# Designing a minibinder against a Lactococcus N-acetyltransferase

The target is an N-acetyltransferase from Lactococcus, or possibly one domain of it.

Target sequence: MMQLKLITEHKQDFLPLLALADSPEFIKNYLERGELYVFEDKAVALLTKEEDGSYEIQNFAIAVPFQGRGFGKNFMTELCRKYSGQTLLVRTDEYTAKFYEKCGFTAFKRVKNYFPEKYGERVFDKGRELIDNIYLKVELT

Starting binder, 82 residues: SEEEAARRLLRAAREFIRRILSAEDEEEYARAFARFFDEVSSISDEYTDPVRRLAQRLWRVIREVIRAVLERLARRRRRRRR

A model of the two together, with the target as the first chain:
């Protein structure tokens, strides 16, 4: 069983993993106030409690050697157990949205052309063009 | 100034890339990243829109370098164990 650890001190030790999913400028905005969960040195997630009582997944990353091996779904399953009774929210690109759907999240809002309009140019990640922003949620029991 | 913030950002990015390209293990990489994060954070209050756009463009390039470096370090770790 994957055992997630809540990190309450030395959160900066996990910046290299967090940086796989977001820029330092944005990580700075949520690192200290967020709840940071890790699995060893292999995976991280950071969630913030929002004004409506839901939790938003601000960052989720798998260390490069472990990507594509099912670690992501296992991590998300265990993370959801930590948030029993809560609503989790995530905003992401069209490709990553498919991963969250496999984890039980349901898409509920799409912002068309979000990435090129926000950045003023075409945006690519891992060789894939990012276009729409997808909002997904799961209500946990 | 706007130009000074941009020069500091480019310098920080260049030094970070240099350090991680020469890193021999994940600990060296992590120290380089912490230093870079502190430098970027100290600049962030001076960001105008052009500087912010530059930072985002640089970060997209840097993230690909990070992925490559971490993959190399992971292969090195496996080889040393075998």
């Amino acid at each position: 069983m994957m055992q997630l650890k809540l990190i309450t001190e030395h959160k900066q030790d996990f910046l290299p993993l967090l940086a796989l999913a977001d820029s330092p400028e944005f990580i700075k905005n949520y690192l200290e106030r967020g709840e940071l969960y890790v699995f060893e040195d292999k995976a991280v997630a950071l969630l913030t409690k929002e004004e409506d009582g839901s939790y938003e997944i601000q960052n989720f990353a798998i260390a490069v050697p472990f990507q594509g091996r099912g670690f992501g779904k296992n991590f998300m399953t265990e993370l959801c157990r930590k948030y029993s009774g809560q609503t989790l929210l995530v905003r992401t690109d069209e490709y990553t949205a498919k991963f969250y759907e496999k984890c039980g999240f349901t898409a509920f809002k799409r912002v068309k052309n979000y990435f090129p309009e926000k950045y003023g140019e075409r945006v690519f990640d891992k060789g894939r063009e990012l276009i729409d922003n997808i909002y997904l949620k799961v209500e946990l029991t | 100034s706007e130009e000074e913030a941009a020069r500091r950002l480019l310098r920080a990015a260049r030094e970070f890339i240099r350090r991680i390209l020469s890193a021999e293990d994940e600990e060296e990489y992590a120290r380089a990243f912490a230093r870079f994060f502190d430098e970027v954070s100290s600049i962030s209050d001076e960001y105008t829109d052009p500087v912010r756009r530059l930072a985002q463009r640089l970060w997209r390039v840097i993230r690909e370098v990070i992925r490559a470096v971490l993959e190399r370090l992971a292969r090195r770790r496996r080889r040393r164990r075998r």

The site centers on the largely helical stretch of the target from Q12 to L31, bordered by V64, P65 and the region from K118 to K126. All structures and outcomes here are model predictions, plausible but unverified by measurement.

Each mutant is made from the best binder so far, the reference, and compared with it. The first reference is the starting design, which the model cannot place reliably on the target.

## V40I, W59F and R67A

V40 lies in the binder's helix 2, and W59 and R67 in helix 3, all without dependable contacts. Versus the reference, this mutant is probably an equally good binder. It too lacks a clear position, so the new side chains tell us little.

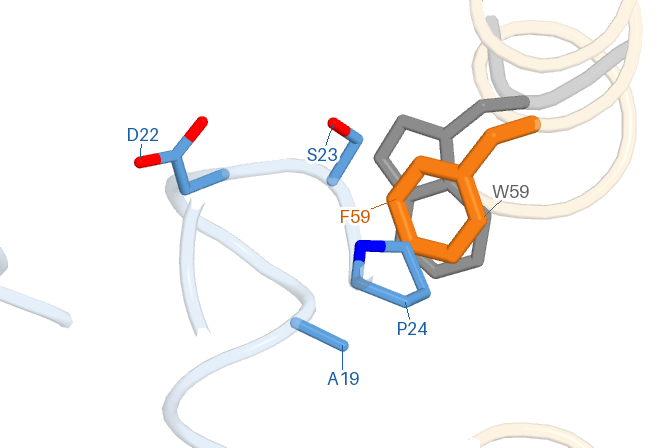
W59F near target A19, D22, S23 and P24, with the old side chain gray, the new one orange and target residues blue. Each close-up shows one of several predicted models, with close polar atoms joined by dashes; the text counts only contacts that most of the models share.

## W59R, E64F and L70F

All three positions are on helix 3, with no known partners on the target. My read is a probable loss in affinity. The docking remains uncertain, and no contact explains the drop.

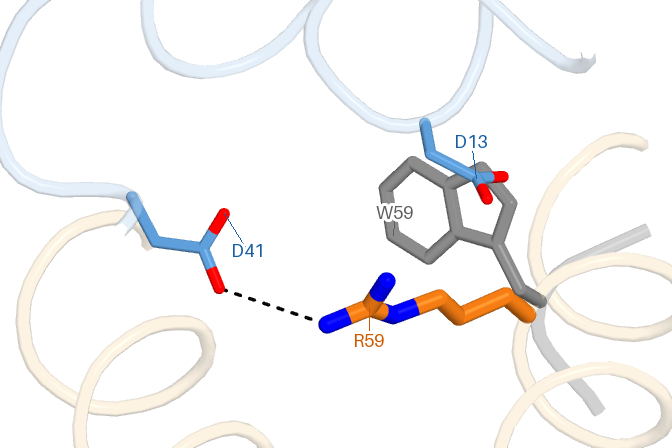
W59R with target D13 and D41, the old binder laid onto the new pose.

## F37L and S41T

These mutations sit a turn apart on helix 2, again without established contacts. With both included, the binder is expected to underperform the reference. There is still no trustworthy interface in which to look for a cause.

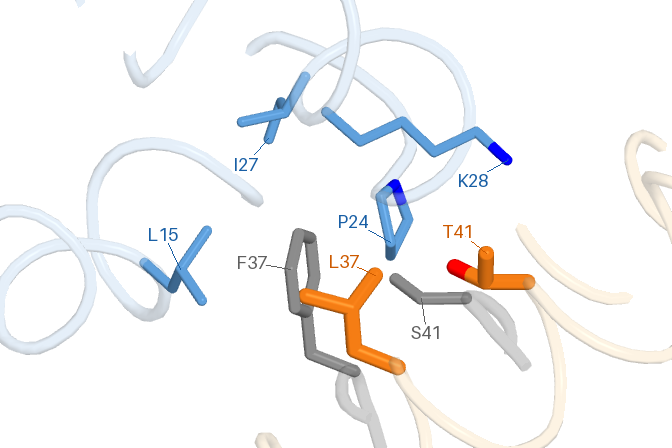
F37L and S41T with target L15, P24, I27 and K28.

## F33V, W59Y and R63K

Here F33 on helix 2 and W59 on helix 3 both shrink, while position 63 keeps its positive charge; none has an established partner. Predicted binding is far stronger, and this mutant becomes the reference.

A defined interface appears. V33 packs against target L15 and P16, Y59 lies on target D22, S23 and F26, and K63 grazes target L20 and A21. Smaller side chains may let both helices settle onto the surface, though the credit belongs to the set.

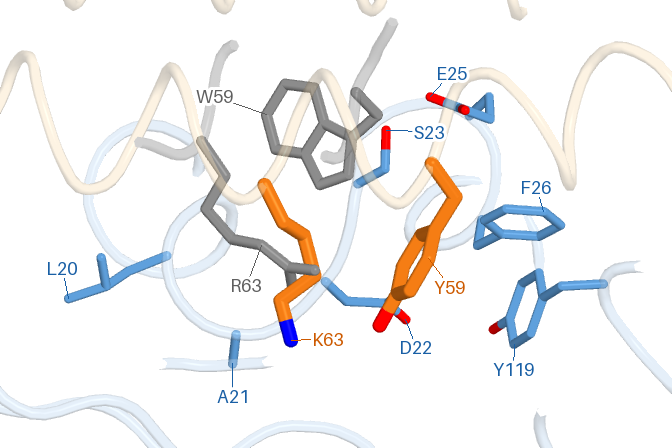
W59Y and R63K with target L20, A21, D22, S23, E25, F26 and Y119.

## L58F

L58, on helix 3, only brushes target E25. Modelled binding after L58F is far worse than that of the reference. The model can no longer place the binder, perhaps because the larger ring disturbs packing between the binder's own helices.

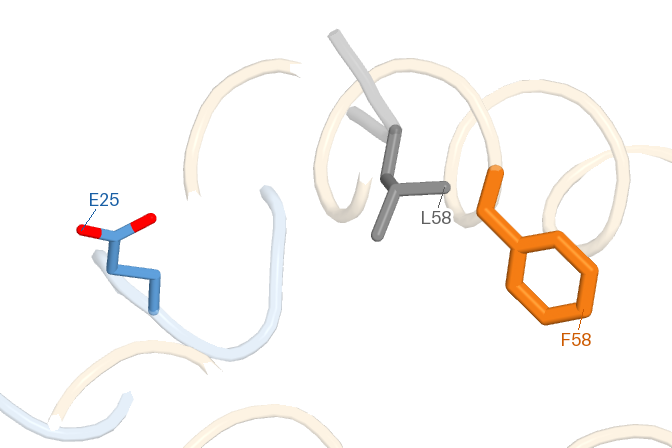
L58F beside target E25.

## Y59W

This mutation restores the original tryptophan where Y59 rests on target D22, S23 and F26. Carrying it, the predicted complex appears less stable than the reference.

W59 keeps target D22 and S23 but trades F26 for A19 and P24. Binder S44 gains a hydrogen bond to target K28, and binder R52 a salt bridge to target E25. However, binder F37, I66 and L70 lose their packing on target L31, A19 and L20, respectively. The bulkier ring seems to shift the binder at the expense of hydrophobic contact.

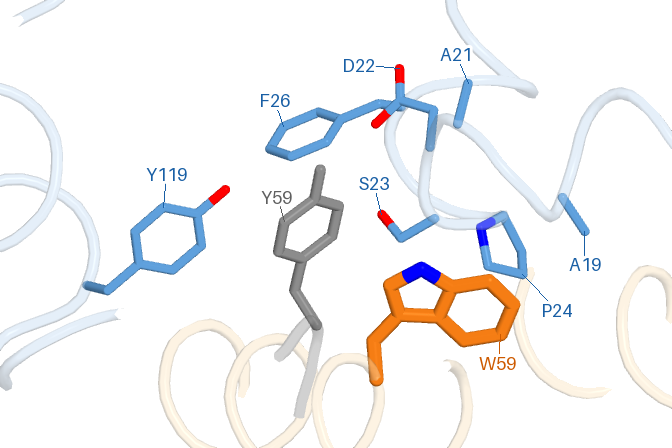
Y59W with target A19, A21, D22, S23, P24, F26 and Y119.

## F37Y and A74Y

F37 packs against target Q12, L15, P24, I27, K28 and L31, while A74, on helix 3, touches target P65. The mutant is probably about as good a binder as the reference, which stays.

Y37 keeps those partners except I27, and Y74 still meets only P65. Binder Y59 gains a hydrogen bond to the target's A21 backbone, while binder E71 loses its packing on target V64. The changes may simply offset each other.

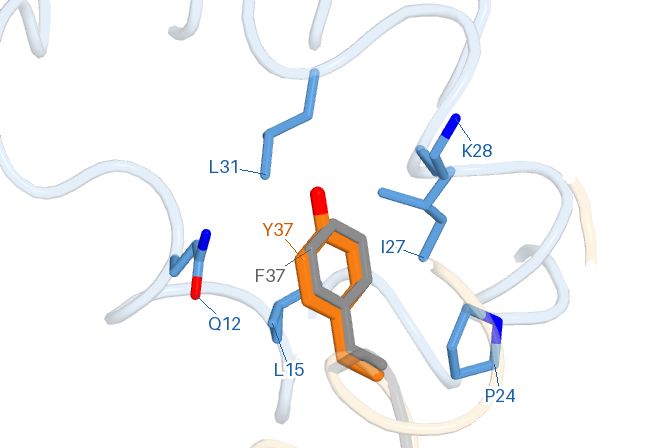
F37Y with target Q12, L15, P24, I27, K28 and L31.

## I62L, E64K and I66V

On helix 3, I62 skims target S23, P24 and E25, E64 sits near the like charge of target D125, and I66 packs on target A19 and L20. I read this as probably a large loss in affinity.

The binder no longer docks convincingly. Reversing the charge near D125 looks sensible, so I suspect the altered hydrophobic packing, but the mutations cannot be separated.

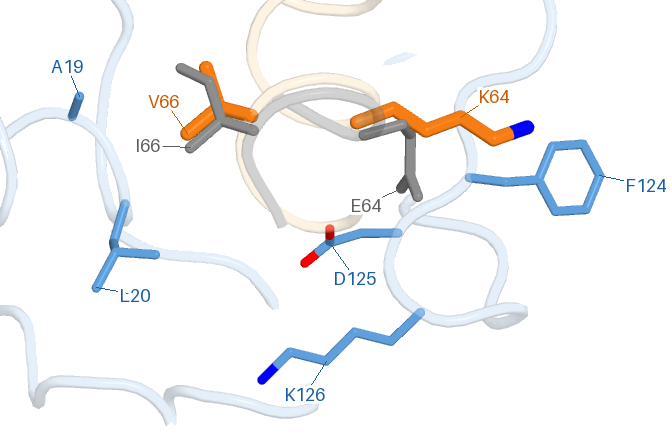
I66V and E64K with target A19, L20, F124, D125 and K126.

## F36Y and V65A

F36, on helix 2, packs against target P24; V65, on helix 3, has no lasting target contact. With these mutations, the binder is predicted to outbind the reference, and both are carried forward.

Y36 retains P24 and now packs on and hydrogen-bonds to target E25, while A65 stays out of contact. That seems to outweigh binder V33 losing target P16 and binder E71 losing its packing on target V64. A hydroxyl suits the neighboring carboxylate, though V65A could also contribute.

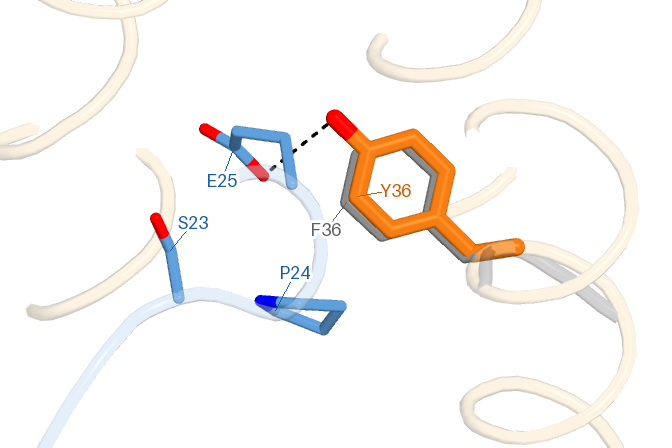
F36Y with target S23, P24 and E25.

## E71A

E71, on helix 3, makes only glancing contact with target V64. The mutant's computed binding is weaker than the reference's. A71 touches V64 just as lightly, so the contacts do not explain the loss.

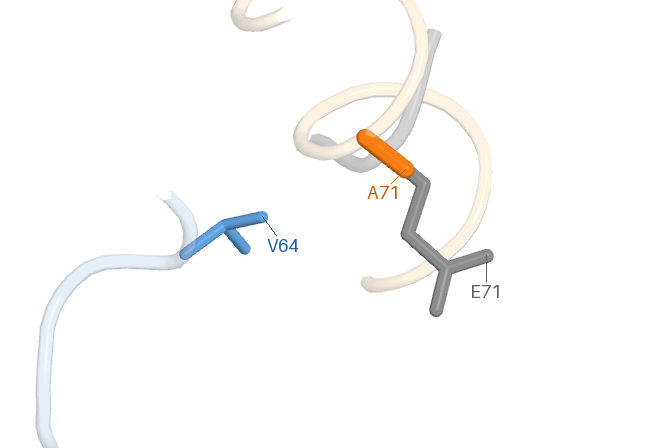
E71A beside target V64.

## Y29R, S44Y and R60V

On helix 2, Y29 packs on target P16 and hydrogen-bonds to its backbone, and S44 grazes target K28. On helix 3, R60 forms a salt bridge with target E121. Modelled binding after these mutations is much worse, with no settled orientation. Removing both the ring on P16 and the charge pair could account for that, as could crowding at position 44.

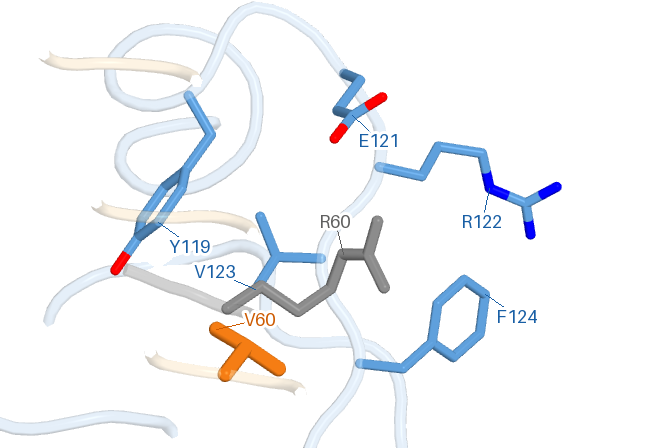
R60V with target Y119, E121, R122, V123 and F124.

## F37M and K63R

F37 contacts target Q12, L15, I27, K28 and L31, while K63 lightly touches target L20, A21 and S23. The predicted complex appears far less stable, and its geometry becomes uncertain. Flexible methionine may fill this broad patch less well than a flat ring, although returning to arginine at 63 could also hurt.

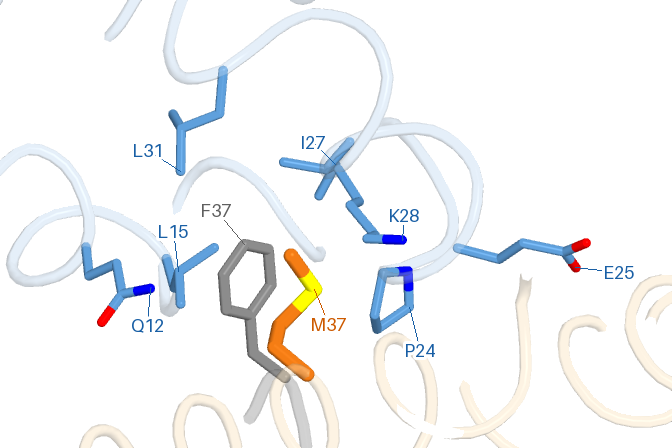
F37M with target Q12, L15, P24, E25, I27, K28 and L31.

## Y29G and Y47E

Y29 holds target P16, and Y47, in the loop after helix 2, packs on target K28 and hydrogen-bonds to the target's E25 backbone. This mutant is probably a much weaker binder, and it has no dependable placement. Both tyrosines combine packing with a backbone hydrogen bond, which glycine and glutamate are unlikely to replace.

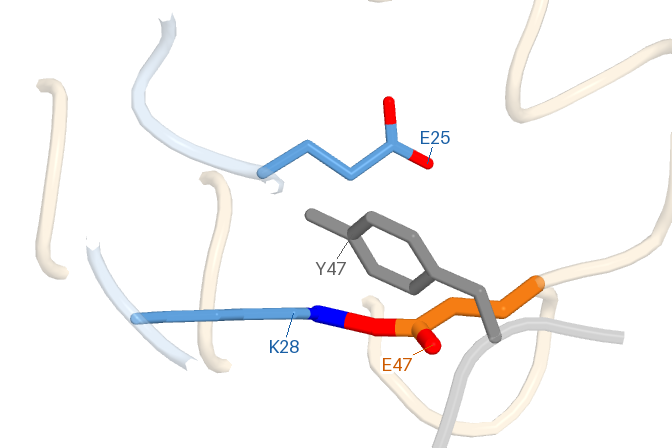
Y47E with target E25 and K28.

## V33M

V33 packs against target L15 in the reference. My reading of V33M is a probable loss in affinity.

M33 reaches target L15, P16 and A19, and binder Q56 and R67 gain packing on target F26 and K126. Yet binder A30, F37 and Y59 lose target P16, I27 and Y119, respectively. The longer side chain may prop helix 2 away from its best fit.

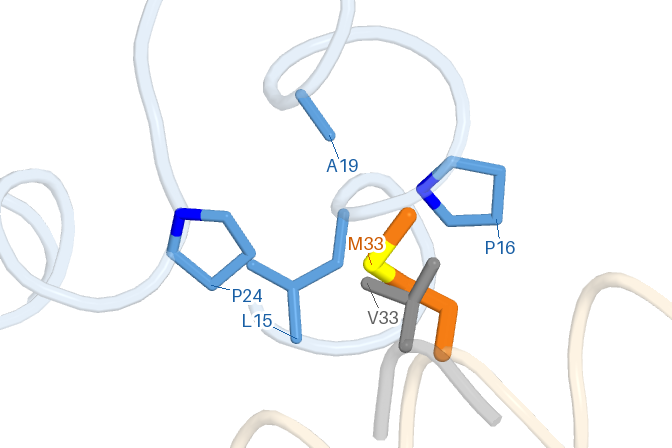
V33M with target L15, P16, A19 and P24.

## Y47K, K63L and R67D

Y47 engages target E25 and K28, K63 skims target L20, A21 and S23, and R67 forms a salt bridge with target D125. With these mutations, the binder is expected to fall far short of the reference. The model finds no firm arrangement. Repulsion is a plausible cause, since the changes would put lysine beside target K28 and aspartate beside target D125.

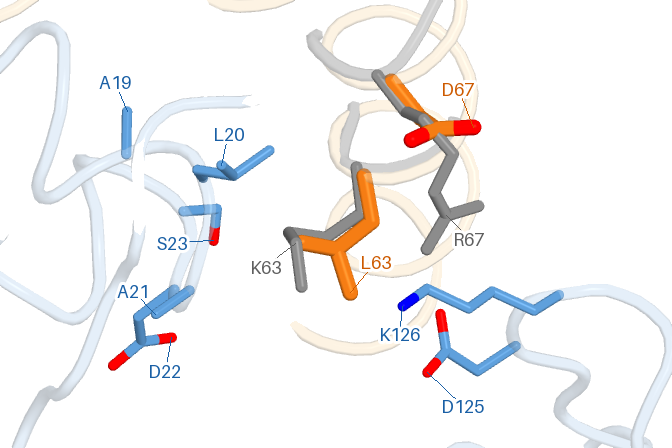
K63L and R67D with target A19, L20, A21, D22, S23, D125 and K126, the mutant laid onto the earlier pose.

## L70F

L70, on helix 3, packs against target L20. Predicted binding of this mutant is far weaker than the reference's.

F70 keeps L20 and adds target V64. Binder V33 and F37 gain target P16 and P24, and binder Y59 hydrogen-bonds to the target's A21 backbone. These gains do not explain the result; the ring may fit only with strain.

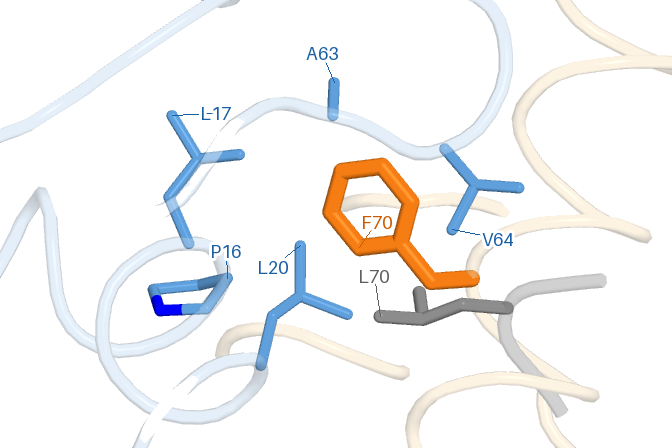
L70F with target P16, L17, L20, A63 and V64.

## A34L

A34, on helix 2, makes no consistent contact with the target. Computed binding after A34L is better, and the mutant becomes the reference.

L34 packs on target Q12 and L15. Binder V33 regains target P16, while binder F37 gives up Q12. Leucine apparently fills space that alanine could not reach, extending the hydrophobic cover over target L15.

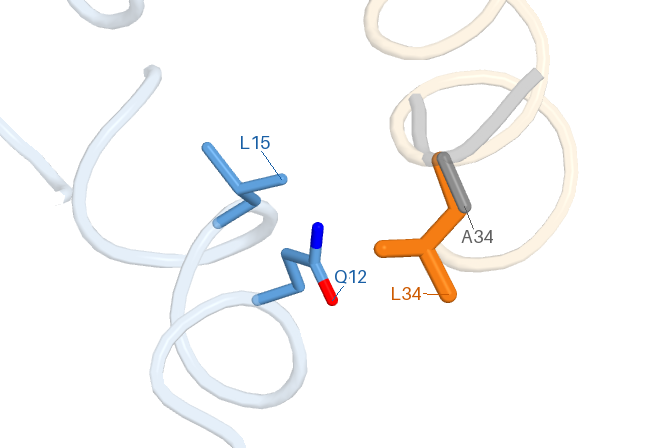
A34L with target Q12 and L15.

## F37M and S41V

F37 now packs on target L15, P24, I27, K28 and L31, and S41 just brushes target K28. The modelled complex appears much less stable and loses its defined orientation. Both mutants containing F37M fare badly, which suggests the ring matters, but neither isolates it.

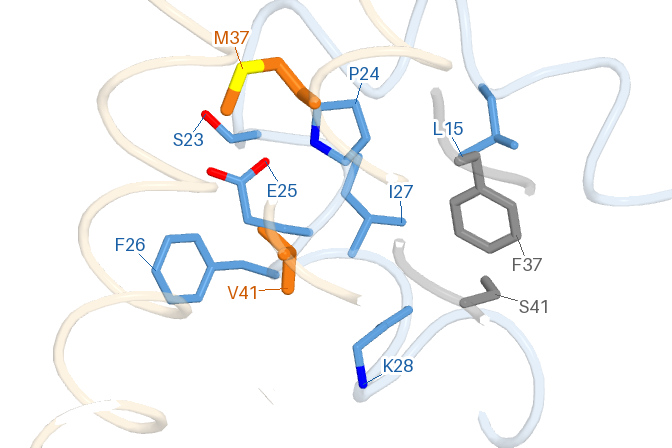
F37M and S41V with target L15, S23, P24, E25, F26, I27 and K28, the mutant laid onto the earlier pose.

## S41V, R67E and E71A

S41 and E71 lightly touch target K28 and V64, respectively, while R67 pairs with target D125. This mutant is probably a far weaker binder, and its position is unresolved. R67E would turn a salt bridge into repulsion, but E71A was unfavorable alone and S41V may add to the cost.

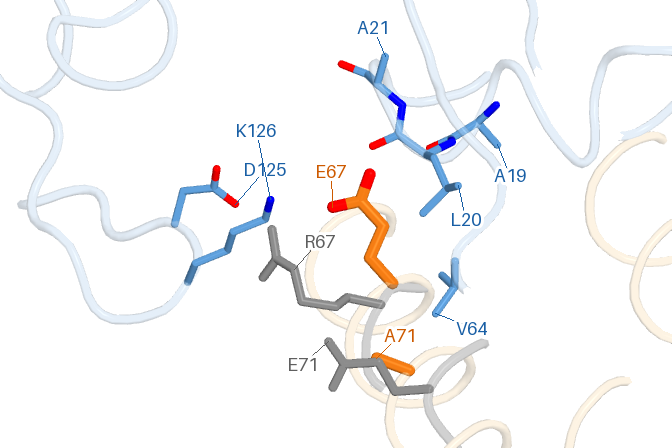
R67E and E71A with target A19, L20, A21, V64, D125 and K126, the mutant laid onto the earlier pose.

## The overall best design

The best design carries F33V, A34L, F36Y, W59Y, R63K and V65A. It is predicted to bind far better than the start, through a well-defined interface.

Final sequence: SEEEAARRLLRAAREFIRRILSAEDEEEYARAVLRYFDEVSSISDEYTDPVRRLAQRLYRVIKEAIRAVLERLARRRRRRRR

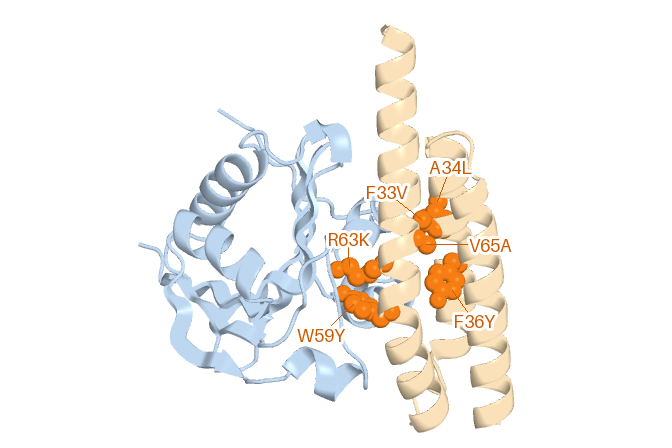
The whole final complex, target pale blue and binder pale orange, with side chains that differ from the start as orange spheres.

## What this target wants from a binder

The predictions favor a closely fitted hydrophobic face over the target's L15 to L31 stretch. On helix 2, that means compact valine at 33, leucine at 34 and an aromatic ring at 37. On helix 3, it means aliphatic I66 and L70 against target A19 and L20, and tyrosine at 59 across target D22, S23, F26 and Y119.

Around that face, they favor binder tyrosines that both pack and hydrogen-bond: Y29 at target P16, and Y36 and Y47 at target E25. Binder R60 and R67 complement the target's acidic E121 and D125. Support for these residues, and for the ring at 37, comes from combined mutations and is less certain.

The predictions disfavor extra bulk at binder positions 33, 58, 59 and 70, alanine at 71 and, more tentatively, an acidic residue at 67. Added contacts appear to help only when the rest of the interface can stay well seated.